Mutating a nanobody against a Helicobacter DeoR sensor domain protein

The target was the DeoR C-terminal sensor domain-containing protein from Helicobacter: MIILNHSLLETLEIKLINTKEELENTLPSDFLVIGSLELAKFAKLQGIDYAFLGDGVTKALMASSLGAKYLLCKKLVFAKQMQKIAENYLLDMKIISIIHDEKEIEEIATDGIDGVIFWNN

The starting nanobody, numbered sequentially along its chain, was: DVQLVESGGGLVQPGGSLRLSCAASGDTFSKYTMGWYRQAPGKQRELVATIYPGGYAFYADSVKGRFTISRDNAKNTVYLQMNSLRPEDTAVYYCNARSSKFPFNGLQYWGQGTLVTVSS

The two are predicted to dock like this:
Amino acid sequence: MIILNHSLLETLEIKLINTKEELENTLPSDFLVIGSLELAKFAKLQGIDYAFLGDGVTKALMASSLGAKYLLCKKLVFAKQMQKIAENYLLDMKIISIIHDEKEIEEIATDGIDGVIFWNN
Amino acid sequence: DVQLVESGGGLVQPGGSLRLSCAASGDTFSKYTMGWYRQAPGKQRELVATIYPGGYAFYADSVKGRFTISRDNAKNTVYLQMNSLRPEDTAVYYCNARSSKFPFNGLQYWGQGTLVTVSS
């Protein structure tokens, strides 16, 4: 199981961006989160690795085709749905649940989700 | 592993120009995000310019319009063209190669540095 942004493991500088202007204010060391497919397309063309933030199956599948490394899911029901799809199609994109408390990890792991990220977005 | 060797540093007058080169060897150059950093005496190392594999480039505000980063993937080389040099540009300039942060924090490789001195 992938566990991201926990103080005992490794902390991340998470930057949620939706525009090219916002991208210009980031550092190469930042953990980039992209919320728009237009910026995701630009990132693919430039070889910029990113996580996609989404809550719809169609957008998530398009982000996978645009080279997103992770899908960040706000809701567990969406993460479970996308995990089944990712396994059926052997997607390279990993499904990551957004969590706020370590106590959430056990349920998410039991549901077979690829990972979690500690993030108050 | 990636090995990085910088060249092109030297002494230059204010308003002058220099071109730094960074030759990369070892692993596949074209997949790395490349960058130039600098460190003046008593200062922390700071980002000067970065260039993604596809050619999209960023610059520190202090060098925008004066410096240009470029890459030649066929030659495994990154360049920094420095124009309108100022005394505050005096530093050791380091080449950096950065791998993907996914699924883990990316690996970084550093060159040995090349000294740029801007003085009248």
């Amino acid at each position: 199981m992938i566990i991201l942004n926990h103080s005992l493991l490794e902390t991340l500088e998470i930057k949620l961006i939706n525009t090219k202007e916002e991208l210009e204010n980031t550092l190469p060391s930042d953990f980039l989160v992209i919320g728009s497919l237009e910026l995701a397309k630009f990132a693919k063309l430039q070889g910029i690795d990113y996580a996609f933030l989404g809550d719809g199956v169609t957008k998530a599948l398009m982000a996978s085709s645009l080279g997103a490394k992770y899908l960040l899911c706000k809701k567990l029901v969406f993460a479970k749905q996308m995990q089944k799809i990712a396994e059926n199609y052997l997607l390279d994109m990993k499904i990551i649940s957004i969590i706020h408390d370590e106590k959430e990890i056990e349920e998410i792991a039991t549901d077979g989700i690829d990972g979690v990220i500690f993030w108050n977005n | 592993d990636v090995q990085l060797v910088e060249s092109g540093g030297g002494l230059v007058q204010p308003g002058g120009s220099l071109r730094l080169s960074c030759a990369a060897s070892g692993d596949t150059f074209s997949k790395y995000t490349m960058g130039w950093y600098r460190q003046a005496p008593g200062k922390q190392r700071e980002l000067v310019a970065t260039i993604y594999p596809g050619g999209y480039a960023f610059y520190a505000d202090s060098v925008k319009g004066r410096f240009t980063i470029s890459r030649d993937n066929a030659k495994n080389t990154v360049y920094l063209q420095m124009n309108s040099l100022r005394p505050e540009d005096t530093a050791v300039y380091y080449c950096n190669a950065r791998s993907s942060k996914f699924p883990f924090n990316g690996l970084q490789y550093w060159g040995q540095g090349t000294l740029v001195t801007v003085s009248s």

Every structure and every change in binding described here was computed, and none was measured.

The first trial put leucine in place of Pro53 and aspartate in place of Tyr56 in the nanobody's CDR2, and glutamine in place of Phe102 in CDR3. Pro53 had rested on the target's Gly47. Tyr56 had lain against target Leu23, Phe42 and Gln46, hydrogen bonding to Glu24 and Gln46, while Phe102 had nestled among Phe31, Asp49, Tyr50, Lys69 and Tyr70. The result was a large predicted loss, with no reliable model of the complex. Exchanging aromatic rings for polar groups probably left greasy patches uncovered.

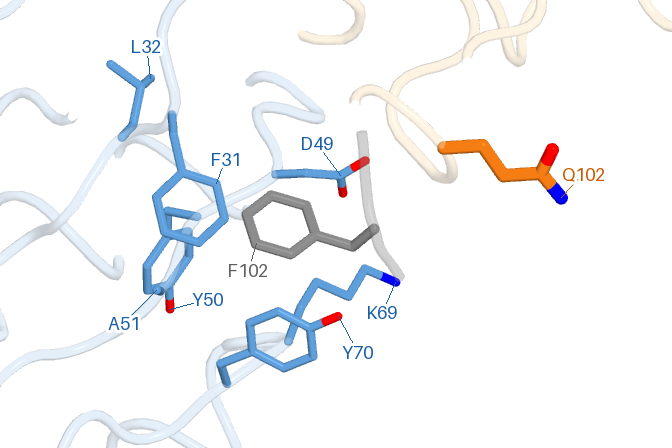
Glutamine in place of Phe102, overlaid on the earlier pose near target Phe31, Tyr50 and Tyr70, with the old side chain gray, the new one orange and target residues blue. These views use one predicted model apiece and draw its polar contacts as dashes; the discussion ignores those that don't recur across predictions.

The second trial tested asparagine in place of Tyr52, which touched the target's Ile48, aspartate in place of Ser100, and threonine in place of Asn105. The latter two had hydrogen bonded to target Asp49 and Glu10, respectively. This variant was predicted to bind far worse and could not be placed with confidence. Repulsion between the new aspartate and the target's Asp49 was one plausible cause.

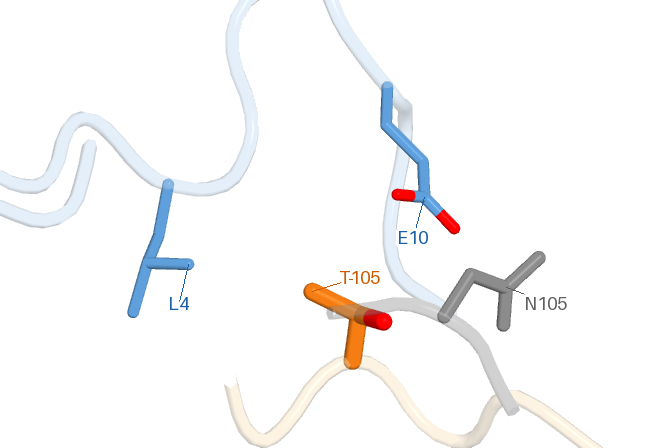
Threonine in place of Asn105, with target Leu4 and Glu10.

Next came a single mutation in CDR2, tyrosine in place of Phe58, whose ring lay on the target's helical Leu23 and Glu24. It gave a predicted gain and became the current lead. The tyrosine touched target Glu24 and Thr26 and hydrogen bonded to the Thr26 backbone, while the nanobody's framework Leu47 reached target Leu27. The hydroxyl apparently supplied a polar link without sacrificing the ring.

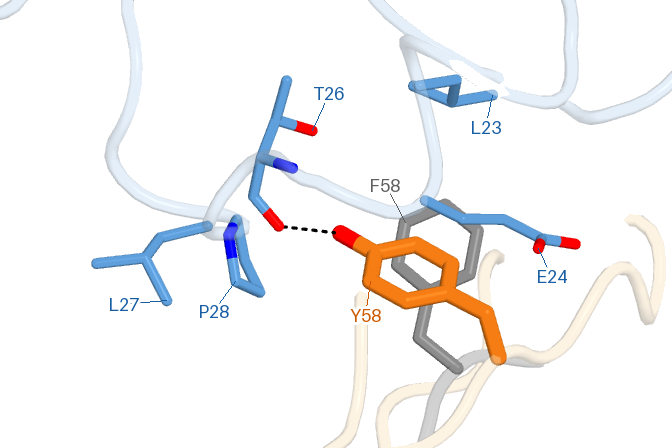
Tyrosine in place of Phe58, beside target Leu23, Glu24 and Thr26.

The fourth trial put threonine in place of Pro53, the neighbor of the target's Gly47. This was expected to reduce affinity. The threonine only grazed target Gln46 and Gly47, and the nanobody's Tyr56 and Tyr58 gave up contacts with Glu24 while reaching Ile48 and Leu27. In this setting, threonine seemed to offer little in return for proline's packing.

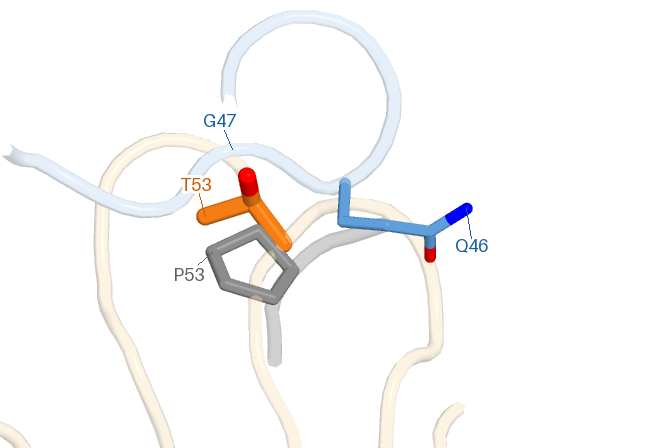
Threonine in place of Pro53, near target Gln46 and Gly47.

The fifth trial changed CDR3, with tryptophan in place of Phe102, leucine in place of Asn105 and glutamate in place of Gln108. Of these, only Phe102 had steady contacts in the current lead, around the target's Phe31, Tyr50 and Tyr70. A large predicted loss followed. Tryptophan added target Ala51 and a backbone hydrogen bond to Asp49, leucine met Ser29, and glutamate made no lasting contact. However, the nanobody shifted, and its Thr50 and Tyr56 left target Pro28 and Leu23. That displacement may have outweighed the new contacts.

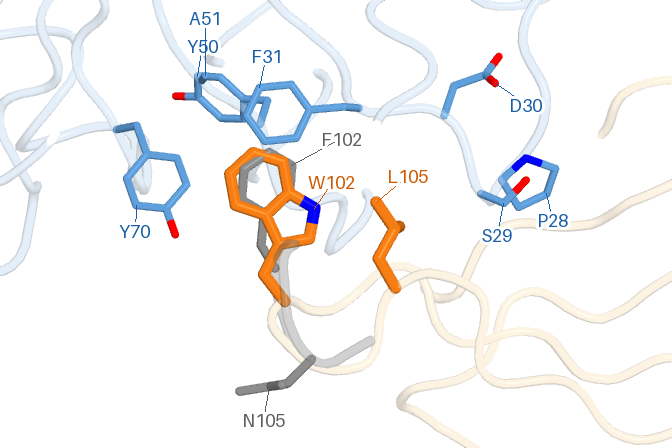
Tryptophan in place of Phe102 and leucine in place of Asn105, with target Ser29, Phe31, Tyr50 and Tyr70.

The sixth trial tried serine in place of Gly54, a CDR2 residue whose backbone hydrogen bonded to that of the target's Gln46. The nanobody was predicted to bind far worse, and no dependable pose emerged. Presumably this close approach left no room for a side chain, or needed a backbone conformation that glycine adopts most easily.

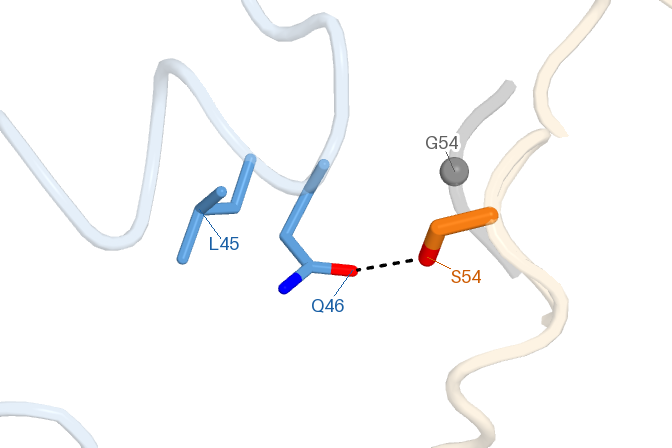
Serine in place of Gly54, by target Leu45 and Gln46.

The seventh trial combined aspartate in place of Gly54, proline in place of Tyr58 and tyrosine in place of Phe102. The original residues had engaged, in turn, the target's Gln46 backbone, its Glu24 and Thr26, and its aromatic cluster around Tyr50. The combination was expected to reduce affinity sharply, and its position on the target was uncertain. Losing the glycine might have been enough, so little could be learned about the other mutations.

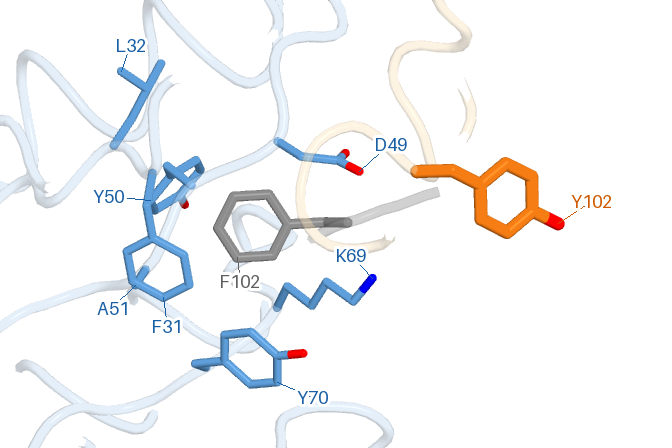
Tyrosine in place of Phe102, among target Phe31, Tyr50, Lys69 and Tyr70.

The eighth trial placed threonine in place of Ser99, asparagine in place of Lys101 and tryptophan in place of Phe102. Ser99 had no stable partner, Lys101 by now only brushed the target's Asp49, and Phe102 sat in the aromatic cluster. Together they were expected to enhance affinity, and all were carried into the current lead. Asparagine lay against target Asp49 and hydrogen bonded to its backbone, threonine skimmed the same residue, and tryptophan kept phenylalanine's neighbors. The nanobody's Tyr56 and Tyr58 traded target Glu24 for Ile48 and Leu27. A short amide may have suited the target's loop better than a long lysine, though no mutation was isolated. Evidently the fifth trial's predicted loss had not ruled out tryptophan.

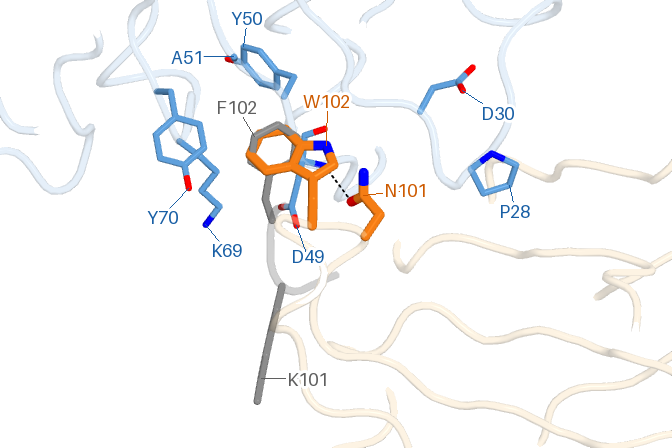
Tryptophan in place of Phe102 and asparagine in place of Lys101, with target Asp49, Tyr50 and Tyr70.

The ninth trial brought threonine in place of Pro53, alanine in place of Pro103 and leucine in place of Asn105. Pro53 rested on the target's Gly47, Pro103 lightly touched Glu10, and Asn105 had no persistent contact. This design was predicted to bind better and became the current lead. Threonine hydrogen bonded to the backbone of target Gln46, although the nanobody's Gly55 lost its bond to that residue. Leucine lay against target Lys69, and alanine had no steady partner. Since the threonine and leucine had each appeared in a predicted loss, their value probably depended on the surrounding loops.

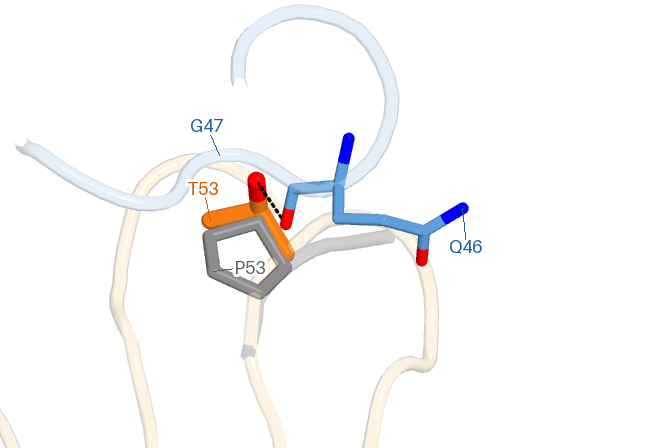
Threonine in place of Pro53, alongside target Gln46 and Gly47.

The tenth trial used valine in place of Thr53, phenylalanine in place of Tyr56 and aspartate in place of Tyr58. Thr53 had bonded to the target's Gln46, Tyr56 had covered Leu23, Phe42, Gln46 and Ile48, and Tyr58 had lain on Leu27 and Pro28. The predicted loss was large. Phenylalanine preserved most of its predecessor's contacts, but valine lacked threonine's side-chain hydrogen bond and aspartate touched only Pro28. The nanobody's Asn101 also lost bonds to target Pro28 and Asp49. A small acid was probably a poor cover for this nonpolar stretch of loop.

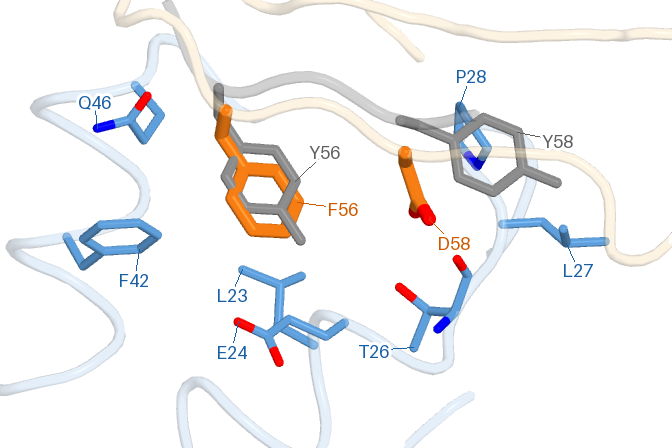
Phenylalanine in place of Tyr56 and aspartate in place of Tyr58, with target Leu23, Leu27, Pro28 and Phe42.

The eleventh trial introduced serine in place of Tyr52, isoleucine in place of Tyr56 and leucine in place of Tyr58. These rings had spanned the target from Ile48 across Phe42 and Leu23 to Pro28. Without them, the nanobody was predicted to bind much worse. Serine found the backbone of target Gln46, but isoleucine missed Leu23 and Phe42, leucine exchanged Leu27 for Glu24, and the nanobody's Thr53 lost its bonds to Gln46. Hydrophobicity alone seemed insufficient without the reach of the rings.

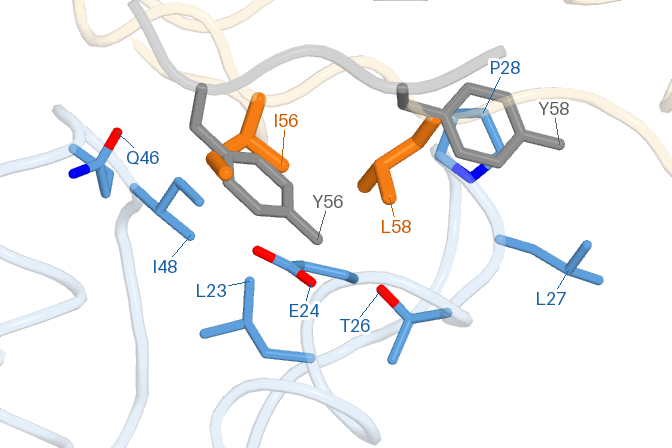
Isoleucine in place of Tyr56 and leucine in place of Tyr58, near target Leu23, Glu24, Pro28 and Ile48.

The twelfth trial set threonine in place of Gly55, histidine in place of Tyr56 and tryptophan in place of Phe104. Gly55 had just grazed the target's Gln46, Tyr56 had covered the Leu23 and Phe42 patch, and CDR3's Phe104 had rested on Leu12 and Phe31. The outcome was a large predicted loss. Threonine hydrogen bonded to target Gln46 and tryptophan to Tyr70, yet histidine reached neither Leu23 nor Phe42, and the nanobody's Thr53 lost a bond to Gln46. The added hydrogen bonds apparently could not repay the lost packing.

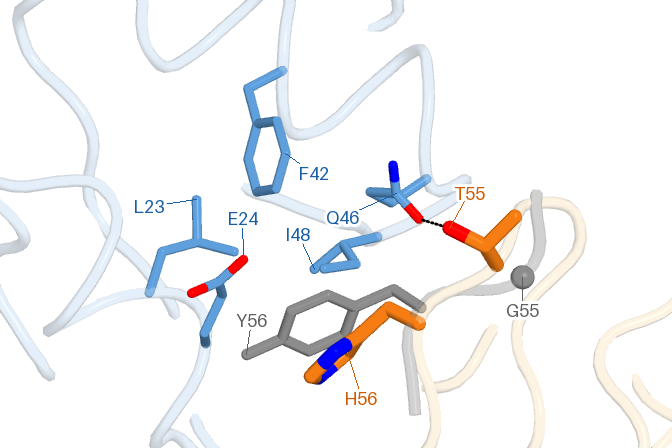
Histidine in place of Tyr56 and threonine in place of Gly55, with target Leu23, Phe42 and Gln46.

The thirteenth trial had arginine in place of Tyr56, phenylalanine in place of Trp102 and glycine in place of Leu105. Tyr56 had occupied its usual patch, Trp102 had filled the aromatic cluster and bonded to the backbone of target Asp30, and Leu105 had touched Lys69. This was expected to reduce affinity greatly. The nanobody moved, arginine held only the backbone of target Glu24, and neither phenylalanine nor glycine kept a steady contact. Phenylalanine had fitted here earlier, so its detachment likely reflected the combined changes.

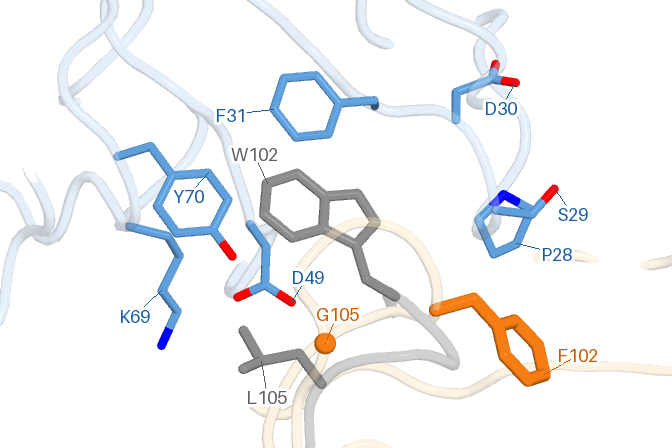
Phenylalanine in place of Trp102 and glycine in place of Leu105, near target Asp30, Phe31, Lys69 and Tyr70.

The fourteenth trial joined arginine in place of Tyr56 with aspartate in place of Asn101 and phenylalanine in place of Trp102. Tyr56 and Trp102 had covered the two hydrophobic patches, while Asn101 had bonded to the backbones of target Pro28 and Asp49. The variant was predicted to bind far worse, with no trustworthy arrangement of the complex. Beyond the loss of Tyr56, aspartate could not donate hydrogen bonds as the amide had, and it may have repelled the target's Asp49.

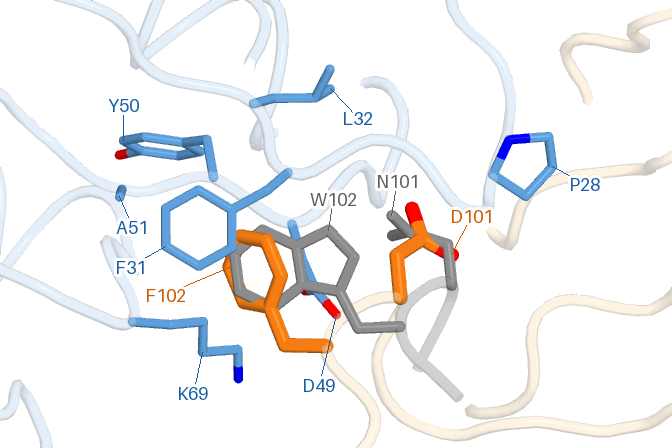
Phenylalanine in place of Trp102 and aspartate in place of Asn101, with target Pro28, Phe31, Asp49 and Tyr50.

The fifteenth trial tested only proline in place of Asn101, the hydrogen-bonding partner of the target's Pro28 and Asp49. It produced a predicted loss. Proline still touched Asp49 but made none of those bonds. The nanobody's Thr53 also lost a bond to target Gln46, and its Leu105 moved from Lys69 to Tyr70. Proline's lack of any hydrogen bond donor was the likely problem.

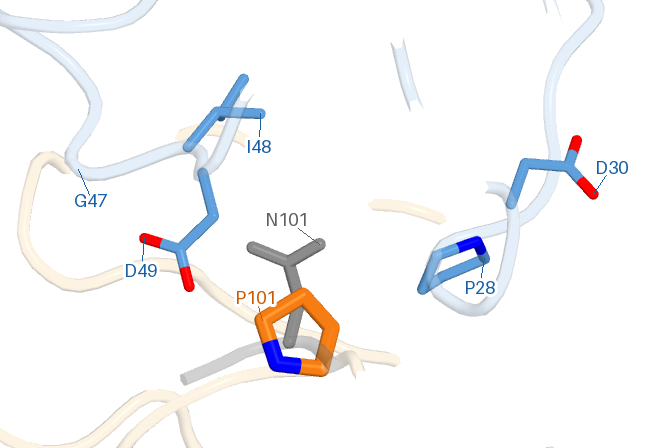
Proline in place of Asn101, beside target Pro28 and Asp49.

The best design overall was therefore that of the ninth trial, carrying Thr53, Tyr58, Thr99, Asn101, Trp102, Ala103 and Leu105. It had a confidently modelled interface and was predicted to bind far better than the starting nanobody.

Its sequence was: DVQLVESGGGLVQPGGSLRLSCAASGDTFSKYTMGWYRQAPGKQRELVATIYTGGYAYYADSVKGRFTISRDNAKNTVYLQMNSLRPEDTAVYYCNARTSNWAFLGLQYWGQGTLVTVSS

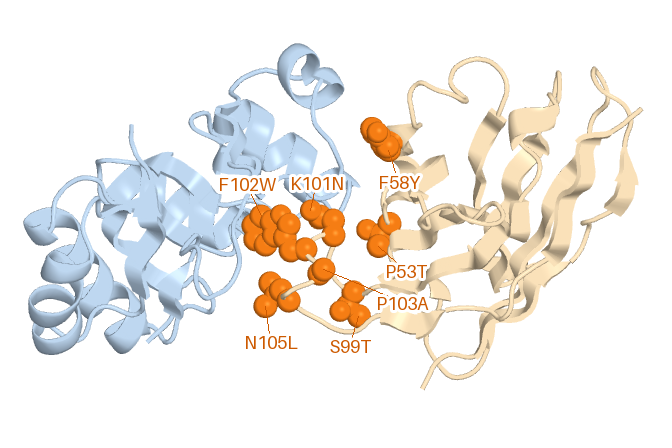
The whole final complex, with the target pale blue, the nanobody pale orange and the side chains that differ from the start as orange spheres.

In sum, the predictions favored aromatic cover at two sites. The nanobody's Tyr56 covered target Leu23, Phe42, Gln46 and Ile48, flanked by Tyr52 on Ile48 and Tyr58 on Leu27 and Pro28. Its Trp102 sat among target Phe31, Tyr50, Lys69 and Tyr70, supported by Phe104 and Leu105. Every variant lacking Tyr56 was predicted to bind far worse, though each carried other mutations too.

Around those rings, the predictions favored small, neutral hydrogen-bonding residues: Gly54 against the backbone of target Gln46, Thr53 beside it only in the company of the CDR3 changes, and Ser100 and Asn101 at target Asp49. They argued against a side chain at nanobody position 54 and proline at 101 and, less directly, against acids near the target's Asp49 or smaller or charged replacements for the CDR2 tyrosines.